# Reshaping a minibinder against a Myrtoideae ADP-ribosyl cyclase

The starting design is a 65-residue minibinder that lays two helices across its target, an ADP-ribosyl cyclase/cyclic ADP-ribose hydrolase from Myrtoideae, or possibly one domain of it. All structures and binding effects described here are inferred by computation, not observed.

Target sequence: MATSSGYDHEVFLSFRGPDARSGIADVLYTNMIGKGIRVYKDDKNLGKGQEFVQELLEAINQSKISIPIFSKNYASSIWCLKEVAQMVECKKSKGQKIMPIFYDVDPKEVRYQTGGYEEAFRSHEKKTRYDKKTISEWKAALKEVSFVHGWDLHSKGEN

Starting design: EEERRREEEEEEEERFMESWAEAISAFLAAERSGSGGSAEARRYLDDVAESIEGLLRIIRRRERR

Predicted structure:
């Protein structure tokens, strides 16, 4: 029974598996667990079925801190995009803390959807199964999260 | 009084956020230079976890009130 998502994790770790699982995501997870921090490590890229969509979103809703690991191909995954959009909703509705990591990607690429992020969104837009409102919400979520950090003094109170 | 406590808590939270960002940046720099498995890099990871733990303490206190 996969009930680990239901009640006791405080941190949600979001990442693109092929980019980050065997690297920074596993390292962070193991270190946090070793300190007694309860972490939900999102393994959605391991073939989860549609029935887990609601469980995944609920796991985000229950977390106090969400850590999106932005990597080269993060925006290629609609699941990752759905997760970051949900994090923004939780931040707005109950003040969830979002703490992004930029793993081998320029924060401006995430913020303004340039480079590989631009290519990913062009692909999603061409497929026409995602309406323009959904795409716009994903882009806005990436932009908002890319300004959340402790060292970027230039972006406080400004775009 | 109560307003001052909120401001002090927000400053503490910002310090944890800053520490977290610095530790992450230092770890990633070590990883890029091939030192990702070093004792120094592990210390940066410990700093990351300690910052998260500190933030969780603040959040839990806030939720109890």
């Amino acid at each position: 029974m996969a009930t680990s998502s239901g009640y006791d994790h405080e941190v949600f770790l979001s990442f693109r598996g092929p980019d980050a699982r065997s690297g920074i995501a596993d390292v962070l997870y193991t270190n946090m667990i070793g300190k007694g921090i309860r972490v939900y490590k999102d393994d959605k890229n391991l073939g989860k079925g549609q029935e887990f969509v609601q469980e995944l979103l609920e796991a985000i809703n229950q977390s106090k801190i969400s850590i999106p690991i932005f990597s080269k191909n993060y925006a290629s995954s609609i699941w990752c995009l759905k997760e970051v959009a949900q994090m923004v909703e939780c931040k707005k509705s109950k003040g969830q803390k979002i703490m992004p990591i930029f793993y081998d990607v320029d924060p401006k690429e995430v913020r303004y959807q340039t480079g590989g992020y631009e290519e990913a969104f062009r692909s999603h837009e061409k497929k026409t199964r995602y309406d323009k409102k959904t795409i716009s919400e994903w882009k806005a979520a990436l932009k908002e999260v890319s300004f959340v950090h402790g060292w970027d003094l230039h972006s406080k109170g400004e775009n | 009084e109560e307003e001052r406590r909120r401001e002090e808590e927000e400053e503490e939270e910002e310090r944890f956020m800053e520490s977290w960002a610095e530790a992450i940046s230092a770890f990633l720099a070590a990883e890029r230079s091939g030192s990702g498995g070093s004792a120094e890099a592990r210390r940066y990871l410990d700093d990351v976890a300690e910052s998260i733990e500190g933030l969780l303490r603040i959040i839990r206190r806030r939720e109890r009130r």

On the binder's first helix, Met17, Trp20 and Ile24 cover the target's Lys97, Met99, Pro100 and Ile101. The second helix runs from the target's Val27, Asn31 and Lys35 to its Ile37 and Ile65. Around this largely nonpolar contact, binder Glu13, Arg60 and Glu63 form salt bridges with target Lys97, Glu10 and Lys64, respectively. Each round makes one or more swaps in the incumbent, the best binder so far.

1. The opening round tries E13D+R32E+E53R. Binder Glu13 pairs with target Lys97, while Arg32 grazes target Asp104 and Glu53 grazes target Lys35 and Ile37. The thing to know about this trio is that it is predicted to weaken the interaction greatly. No reliable pose emerges. A shorter acid may struggle to reach the lysine, but the swaps cannot be judged separately.

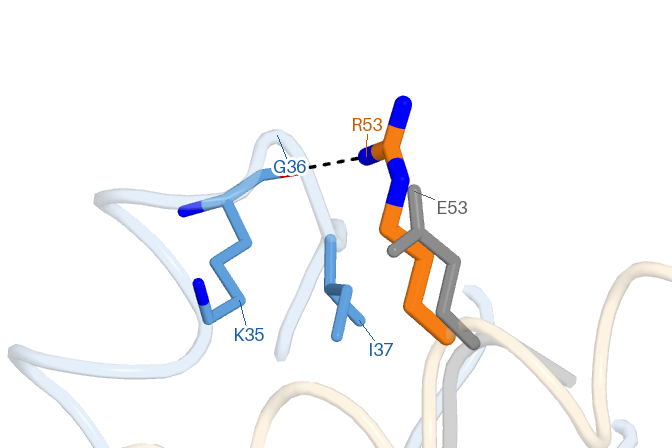
E53R is shown near target Lys35, Gly36 and Ile37, with the old side chain gray, the new one orange and target residues blue. These views use one predicted model apiece and draw its polar contacts as dashes; a bond that most other predictions lack is treated as absent in the text.

2. M17A trims a methionine that rests on target Lys97 and Met99. With this swap, the modelled binder may well bind much as before, and the starting design stays. Ala17 only brushes target His149, while binder Phe27 gains target Ile24 and binder Glu31 hydrogen-bonds to target Tyr103, perhaps offsetting the lost packing.

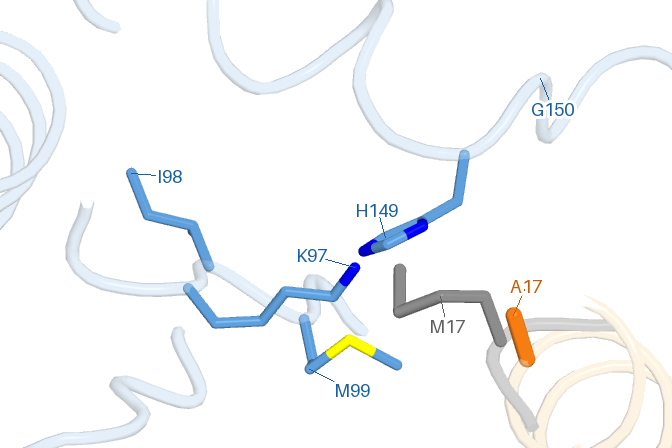
M17A is shown with target Lys97, Met99 and His149.

3. D46S replaces a second-helix aspartate lying against target Lys35. As a result, a great deal of predicted affinity is gained, and this design becomes the incumbent. Ser46 merely skims target Asn31 and Lys35, while binder Phe27 and Glu31 engage target Ile24 and Tyr103. Those distant contacts also appear in round 2 without a net benefit, so they do not by themselves explain the gain.

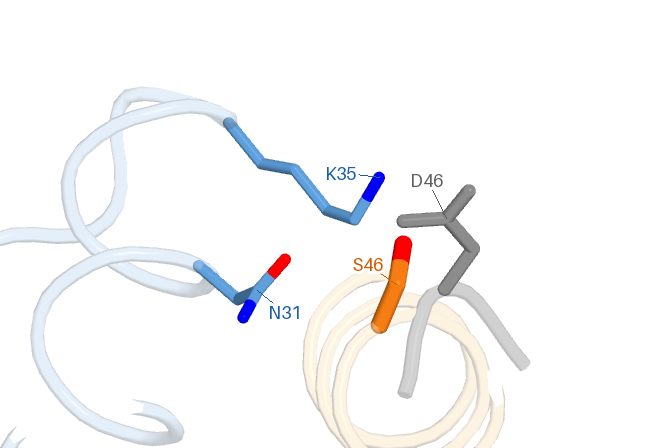
D46S is shown beside target Asn31 and Lys35.

4. I59L alters a second-helix residue packed against target Lys64 and Ile65. The thing to know about I59L is that it weakens the computed interaction, so it is dropped. Leu59 touches the same partners. The position of the side-chain branch may matter to the fit, though the contacts reveal no cause.

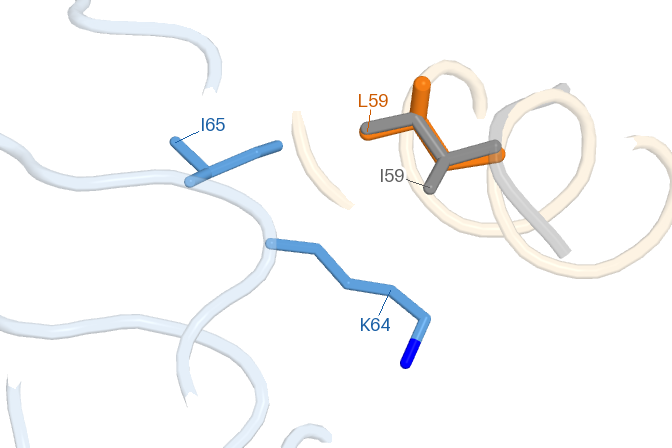
I59L is shown against target Lys64 and Ile65.

5. E13Q+A49R+L56R changes the partner of target Lys97, an alanine facing target Asn31, Met32 and Lys35, and a leucine among target Glu10, Ile37, Lys64 and Ile65. With these swaps, the binder is expected to bind far less avidly. It finds no dependable placement. Plausibly the lost ion pair and the crowding of arginines near target lysines both contribute.

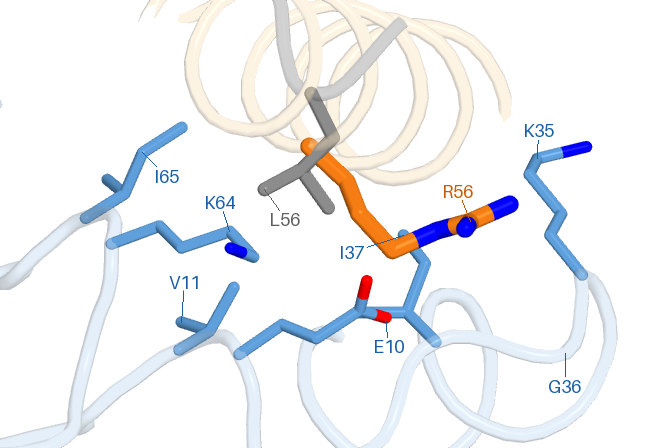
L56R, laid onto the earlier design's pose, is shown among target Glu10, Ile37, Lys64 and Ile65.

6. In E13W+E31F+I59M, the outgoing residues respectively bridge to target Lys97, hydrogen-bond to target Tyr103 and lean on target Lys64 and Ile65. As a result of the swaps, much computed affinity is lost. Trp13 lies on target Lys97 and Met99, Phe31 shifts to target Gly23, and Met59 keeps the isoleucine's neighbours. The new packing may be poor compensation for the polar bonds, although no swap is isolated.

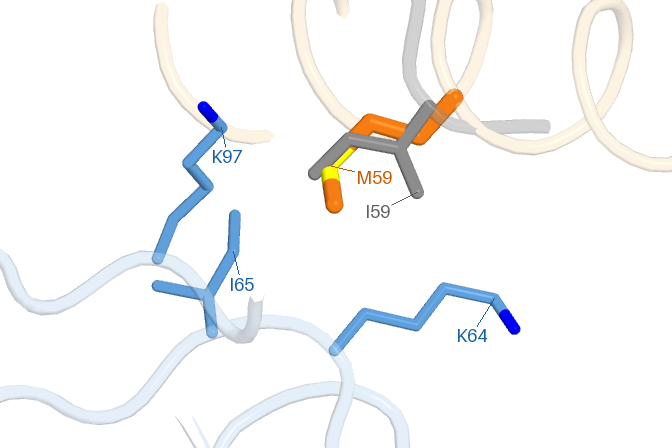
I59M is shown with target Lys64, Ile65 and Lys97.

7. I52V shortens a second-helix side chain nestled against target Ile37, Ile65 and Ile67. The point about I52V is that it leaves the predicted interaction essentially alone, and it is not adopted. Val52 retains only target Ile37, suggesting that the extra reach of isoleucine adds little.

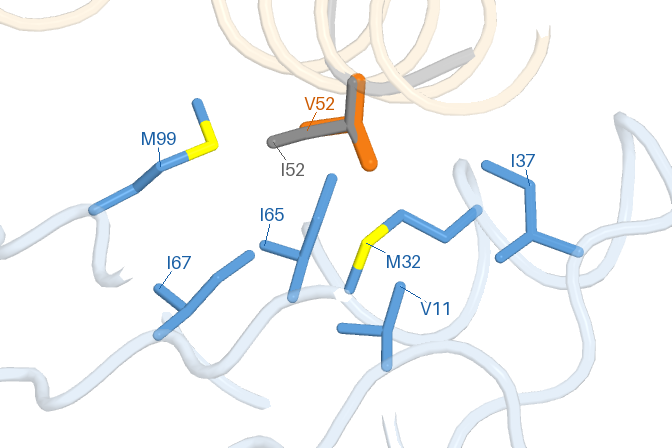
I52V is shown among target Ile37, Ile65, Ile67 and Met99.

8. L28R+E31Y+E53Q replaces the leucine and glutamate that meet target Tyr103, along with the glutamate skirting target Lys35 and Ile37. With this set, the modelled binder may well bind about as before. Arg28 hydrogen-bonds to the backbone of target Phe102 and Val105, Gln53 does so at target Lys35, and Tyr31 covers target Tyr103 and Asp104. The new bonds may only repay the cost of shedding water and losing the bond from binder Glu31.

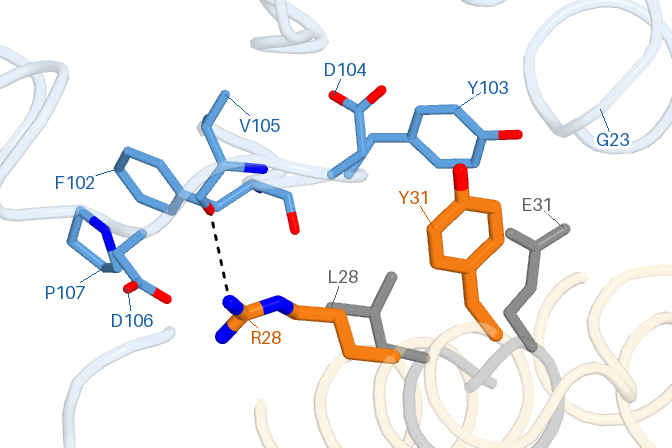
L28R+E31Y is shown beside target Phe102, Tyr103, Asp104 and Val105.

9. E63P acts near the end of the second helix, where the glutamate pairs with target Lys64. As a result, predicted affinity falls steeply. Pro63 makes no lasting contact with the target. Proline removes both the charge and a backbone hydrogen-bond donor, so the broken salt bridge, a disturbed helix or both could be responsible.

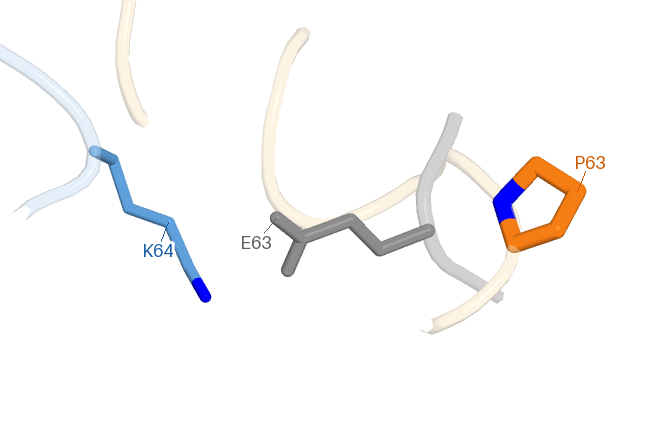
E63P is shown near target Lys64.

10. A49D puts an acid where alanine sits against target Asn31, Met32 and Lys35. The thing to know about A49D is that it severely weakens the modelled interaction. No trustworthy pose remains. Despite the nearby lysine, the likely difficulty is burying a carboxylate against the target's methionine.

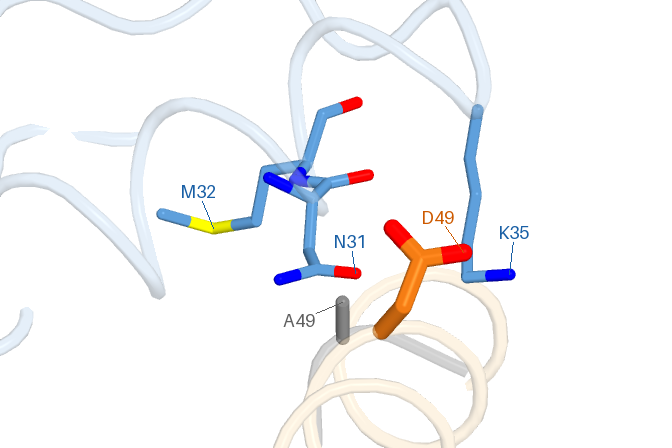
A49D, laid onto the earlier design's pose, is shown with target Asn31, Met32 and Lys35.

11. W20F+F27Y+A49L changes the same alanine, together with a tryptophan on target Ile67, Met99 and Ile101 and a phenylalanine on target Ile24. With these swaps, the binder is predicted to bind more avidly, and they join D46S in the incumbent. Phe20 holds target Met99 and Ile101, while Tyr27 and Leu49 keep their predecessors' partners. Binder Glu14 gains target His149, and binder Glu31 releases target Tyr103. Leucine may fill its site more fully than alanine, but the credit belongs to the set.

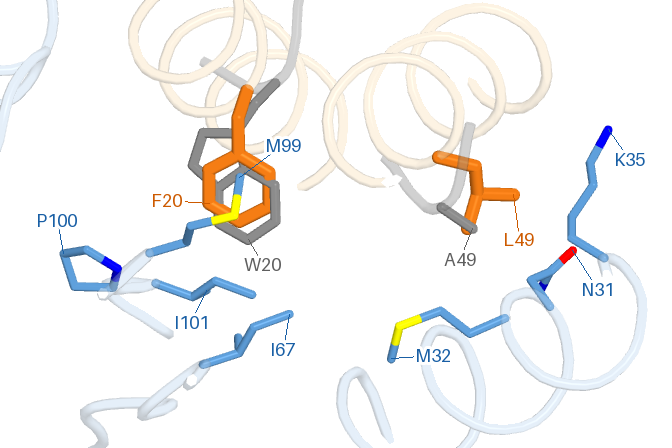
W20F+A49L is shown with target Asn31, Met32, Lys35, Met99 and Ile101.

12. M17A+S25A+L49A cuts back the methionine on target Met99, a serine grazing target Trp151 and the leucine on target Asn31, Met32 and Lys35. As a result, computed affinity is lost. Ala49 keeps the same neighbours, but Ala17 scarcely reaches the target and Ala25 has no stable partner. Reduced nonpolar burial is a reasonable, if collective, explanation.

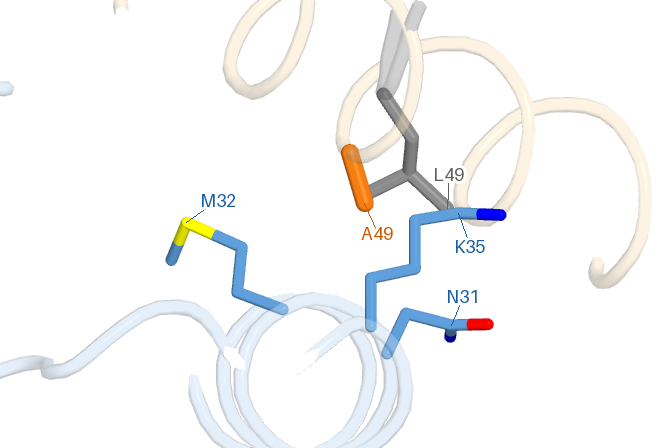
L49A is shown facing target Asn31, Met32 and Lys35.

13. E50S replaces a second-helix glutamate with no persistent target contact. What matters about E50S is that it leaves the expected interaction about the same, and the incumbent stands. Ser50 is equally unengaged, probably facing solvent, although binder Met17 slips off target Met99.

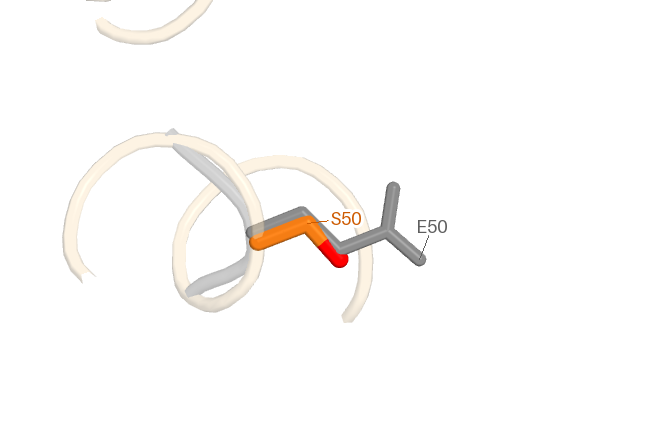
E50S is shown with no target residue close enough to draw.

14. V48A shrinks a second-helix valine in glancing contact with target Leu28. With V48A, the modelled binder may well hold the target much as before. Ala48 loses that touch, and small contacts shift elsewhere. The position seems too peripheral to contribute much.

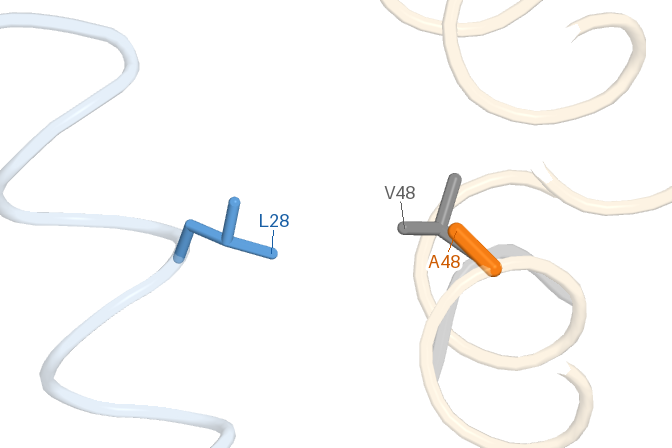
V48A is shown near target Leu28.

15. E14Y+M17F+I52W places aromatics where glutamate meets target His149, methionine meets target Met99, and isoleucine meets target Met32 and Met99. As a result, predicted affinity drops sharply. The binder cannot be placed with confidence. Tryptophan may overfill the central hydrophobic patch, though either companion swap could share the blame.

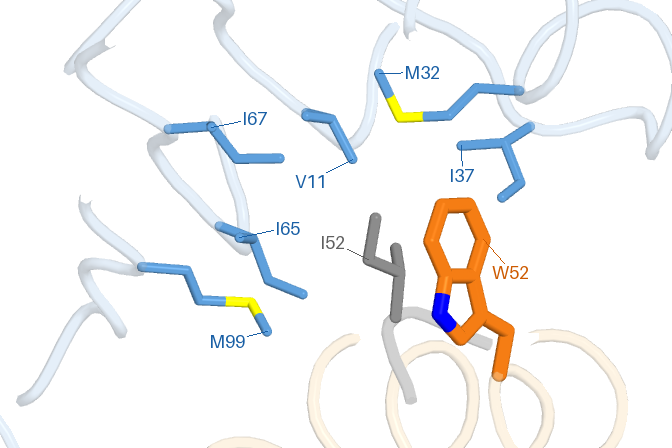
I52W, laid onto the earlier design's pose, is shown among target Met32, Ile37, Ile65 and Met99.

16. E53R, now alone, reverses the charge of a residue resting on target Lys35. The thing to know about E53R is that it leaves the computed interaction roughly unchanged. Arg53 reaches target Ile37 but brings its positive charge near target Lys35, so packing and repulsion may cancel. This hints that the loss in round 1 owes more to the other swaps, though the background differs.

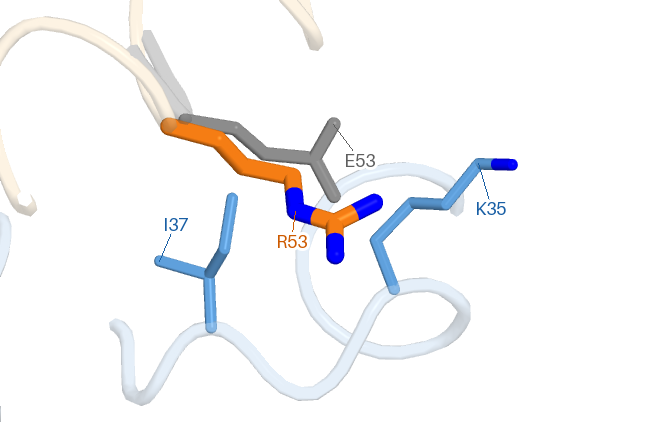
E53R is shown beside target Lys35 and Ile37.

17. I52V returns in the current incumbent, where the isoleucine contacts target Met32 and Met99. With valine, the binder is again expected to bind about as before. Val52 only lightly touches target Val11, Met32, Ile37 and Ile65. The site apparently tolerates a slightly smaller aliphatic group.

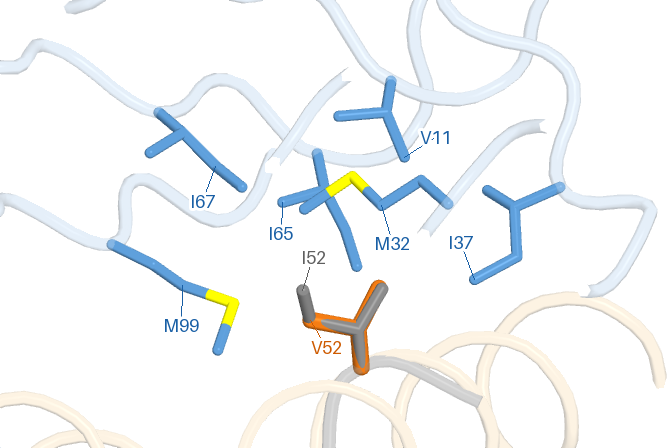
I52V is shown among target Val11, Met32, Ile37, Ile65 and Met99.

18. S25A removes a first-helix hydroxyl at the edge of target Trp151. As a result, predicted affinity is neither clearly gained nor lost. Ala25 just brushes target Leu153. Since M17A is also neutral in an earlier background, L49A becomes the likeliest source of the decline in round 12.

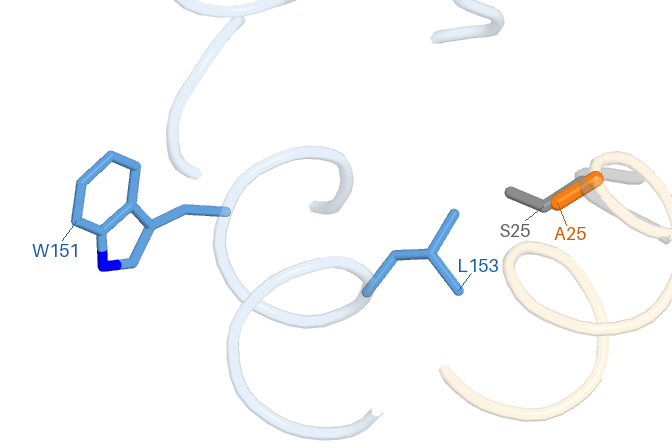
S25A is shown near target Trp151 and Leu153.

19. E50S+I52V+E53R combines swaps of a free glutamate, the isoleucine on target Met32 and Met99, and the glutamate on target Lys35. The point about this combination is that it leaves the modelled interaction much as it is, so it is not kept. Ser50 stays uninvolved, while Val52 and Arg53 meet target Ile37, the arginine again close to target Lys35. These individually neutral swaps seem to offer no joint benefit.

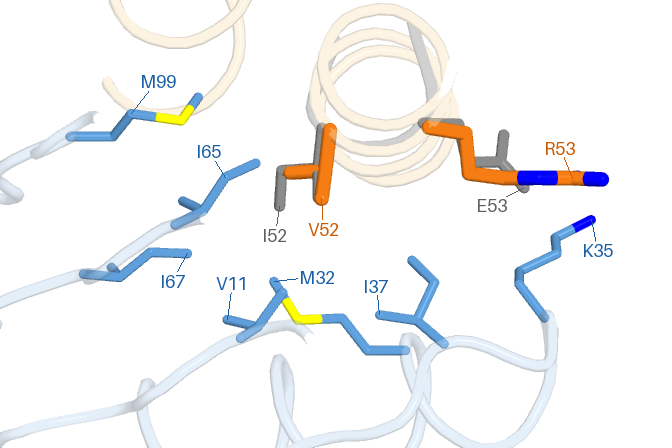
I52V+E53R is shown with target Met32, Lys35, Ile37 and Met99.

The best design overall is the incumbent from round 11, carrying W20F+F27Y+D46S+A49L. It is predicted to bind far better than the start, with a confidently modelled interface.

Final design: EEERRREEEEEEEERFMESFAEAISAYLAAERSGSGGSAEARRYLSDVLESIEGLLRIIRRRERR

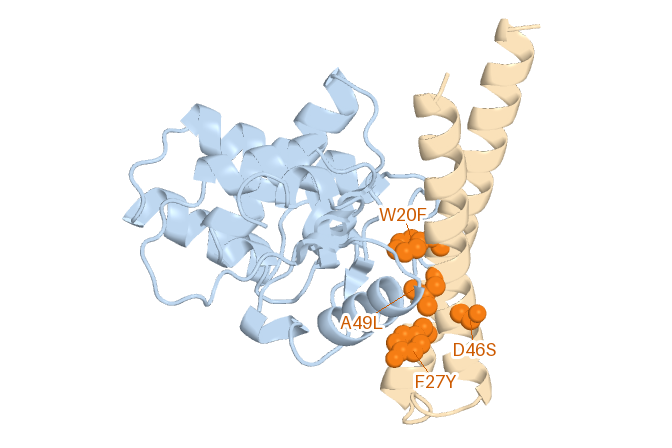
The final complex is shown with the target pale blue, the binder pale orange and the side chains that differ from the start as orange spheres.

Against this target, the predictions favor a nonpolar core bordered by complementary charges. Binder Phe20 and Ile24 cover the region of target Met99 and Ile101, while binder Leu55, Leu56 and Ile59 gather around target Ile65. Binder position 59 prefers isoleucine to leucine, and position 52 accepts isoleucine or valine. Along the target helix bearing Asn31 and Lys35, the favored binder residues are serine over aspartate at 46, the clearest single gain, and a nonpolar side chain at 49, with leucine doing best in company with Phe20 and Tyr27.

The predictions also favor keeping binder Glu13, Arg60 and Glu63 opposite target Lys97, Glu10 and Lys64, although position 13 changes only in combinations and position 60 is untested. Binder positions 17, 25, 48, 50 and 53 tolerate the single swaps tried. The changes to avoid are aspartate at 49 and proline at 63 and, less certainly because they come in groups, arginine at 49 or 56 and tryptophan at 52.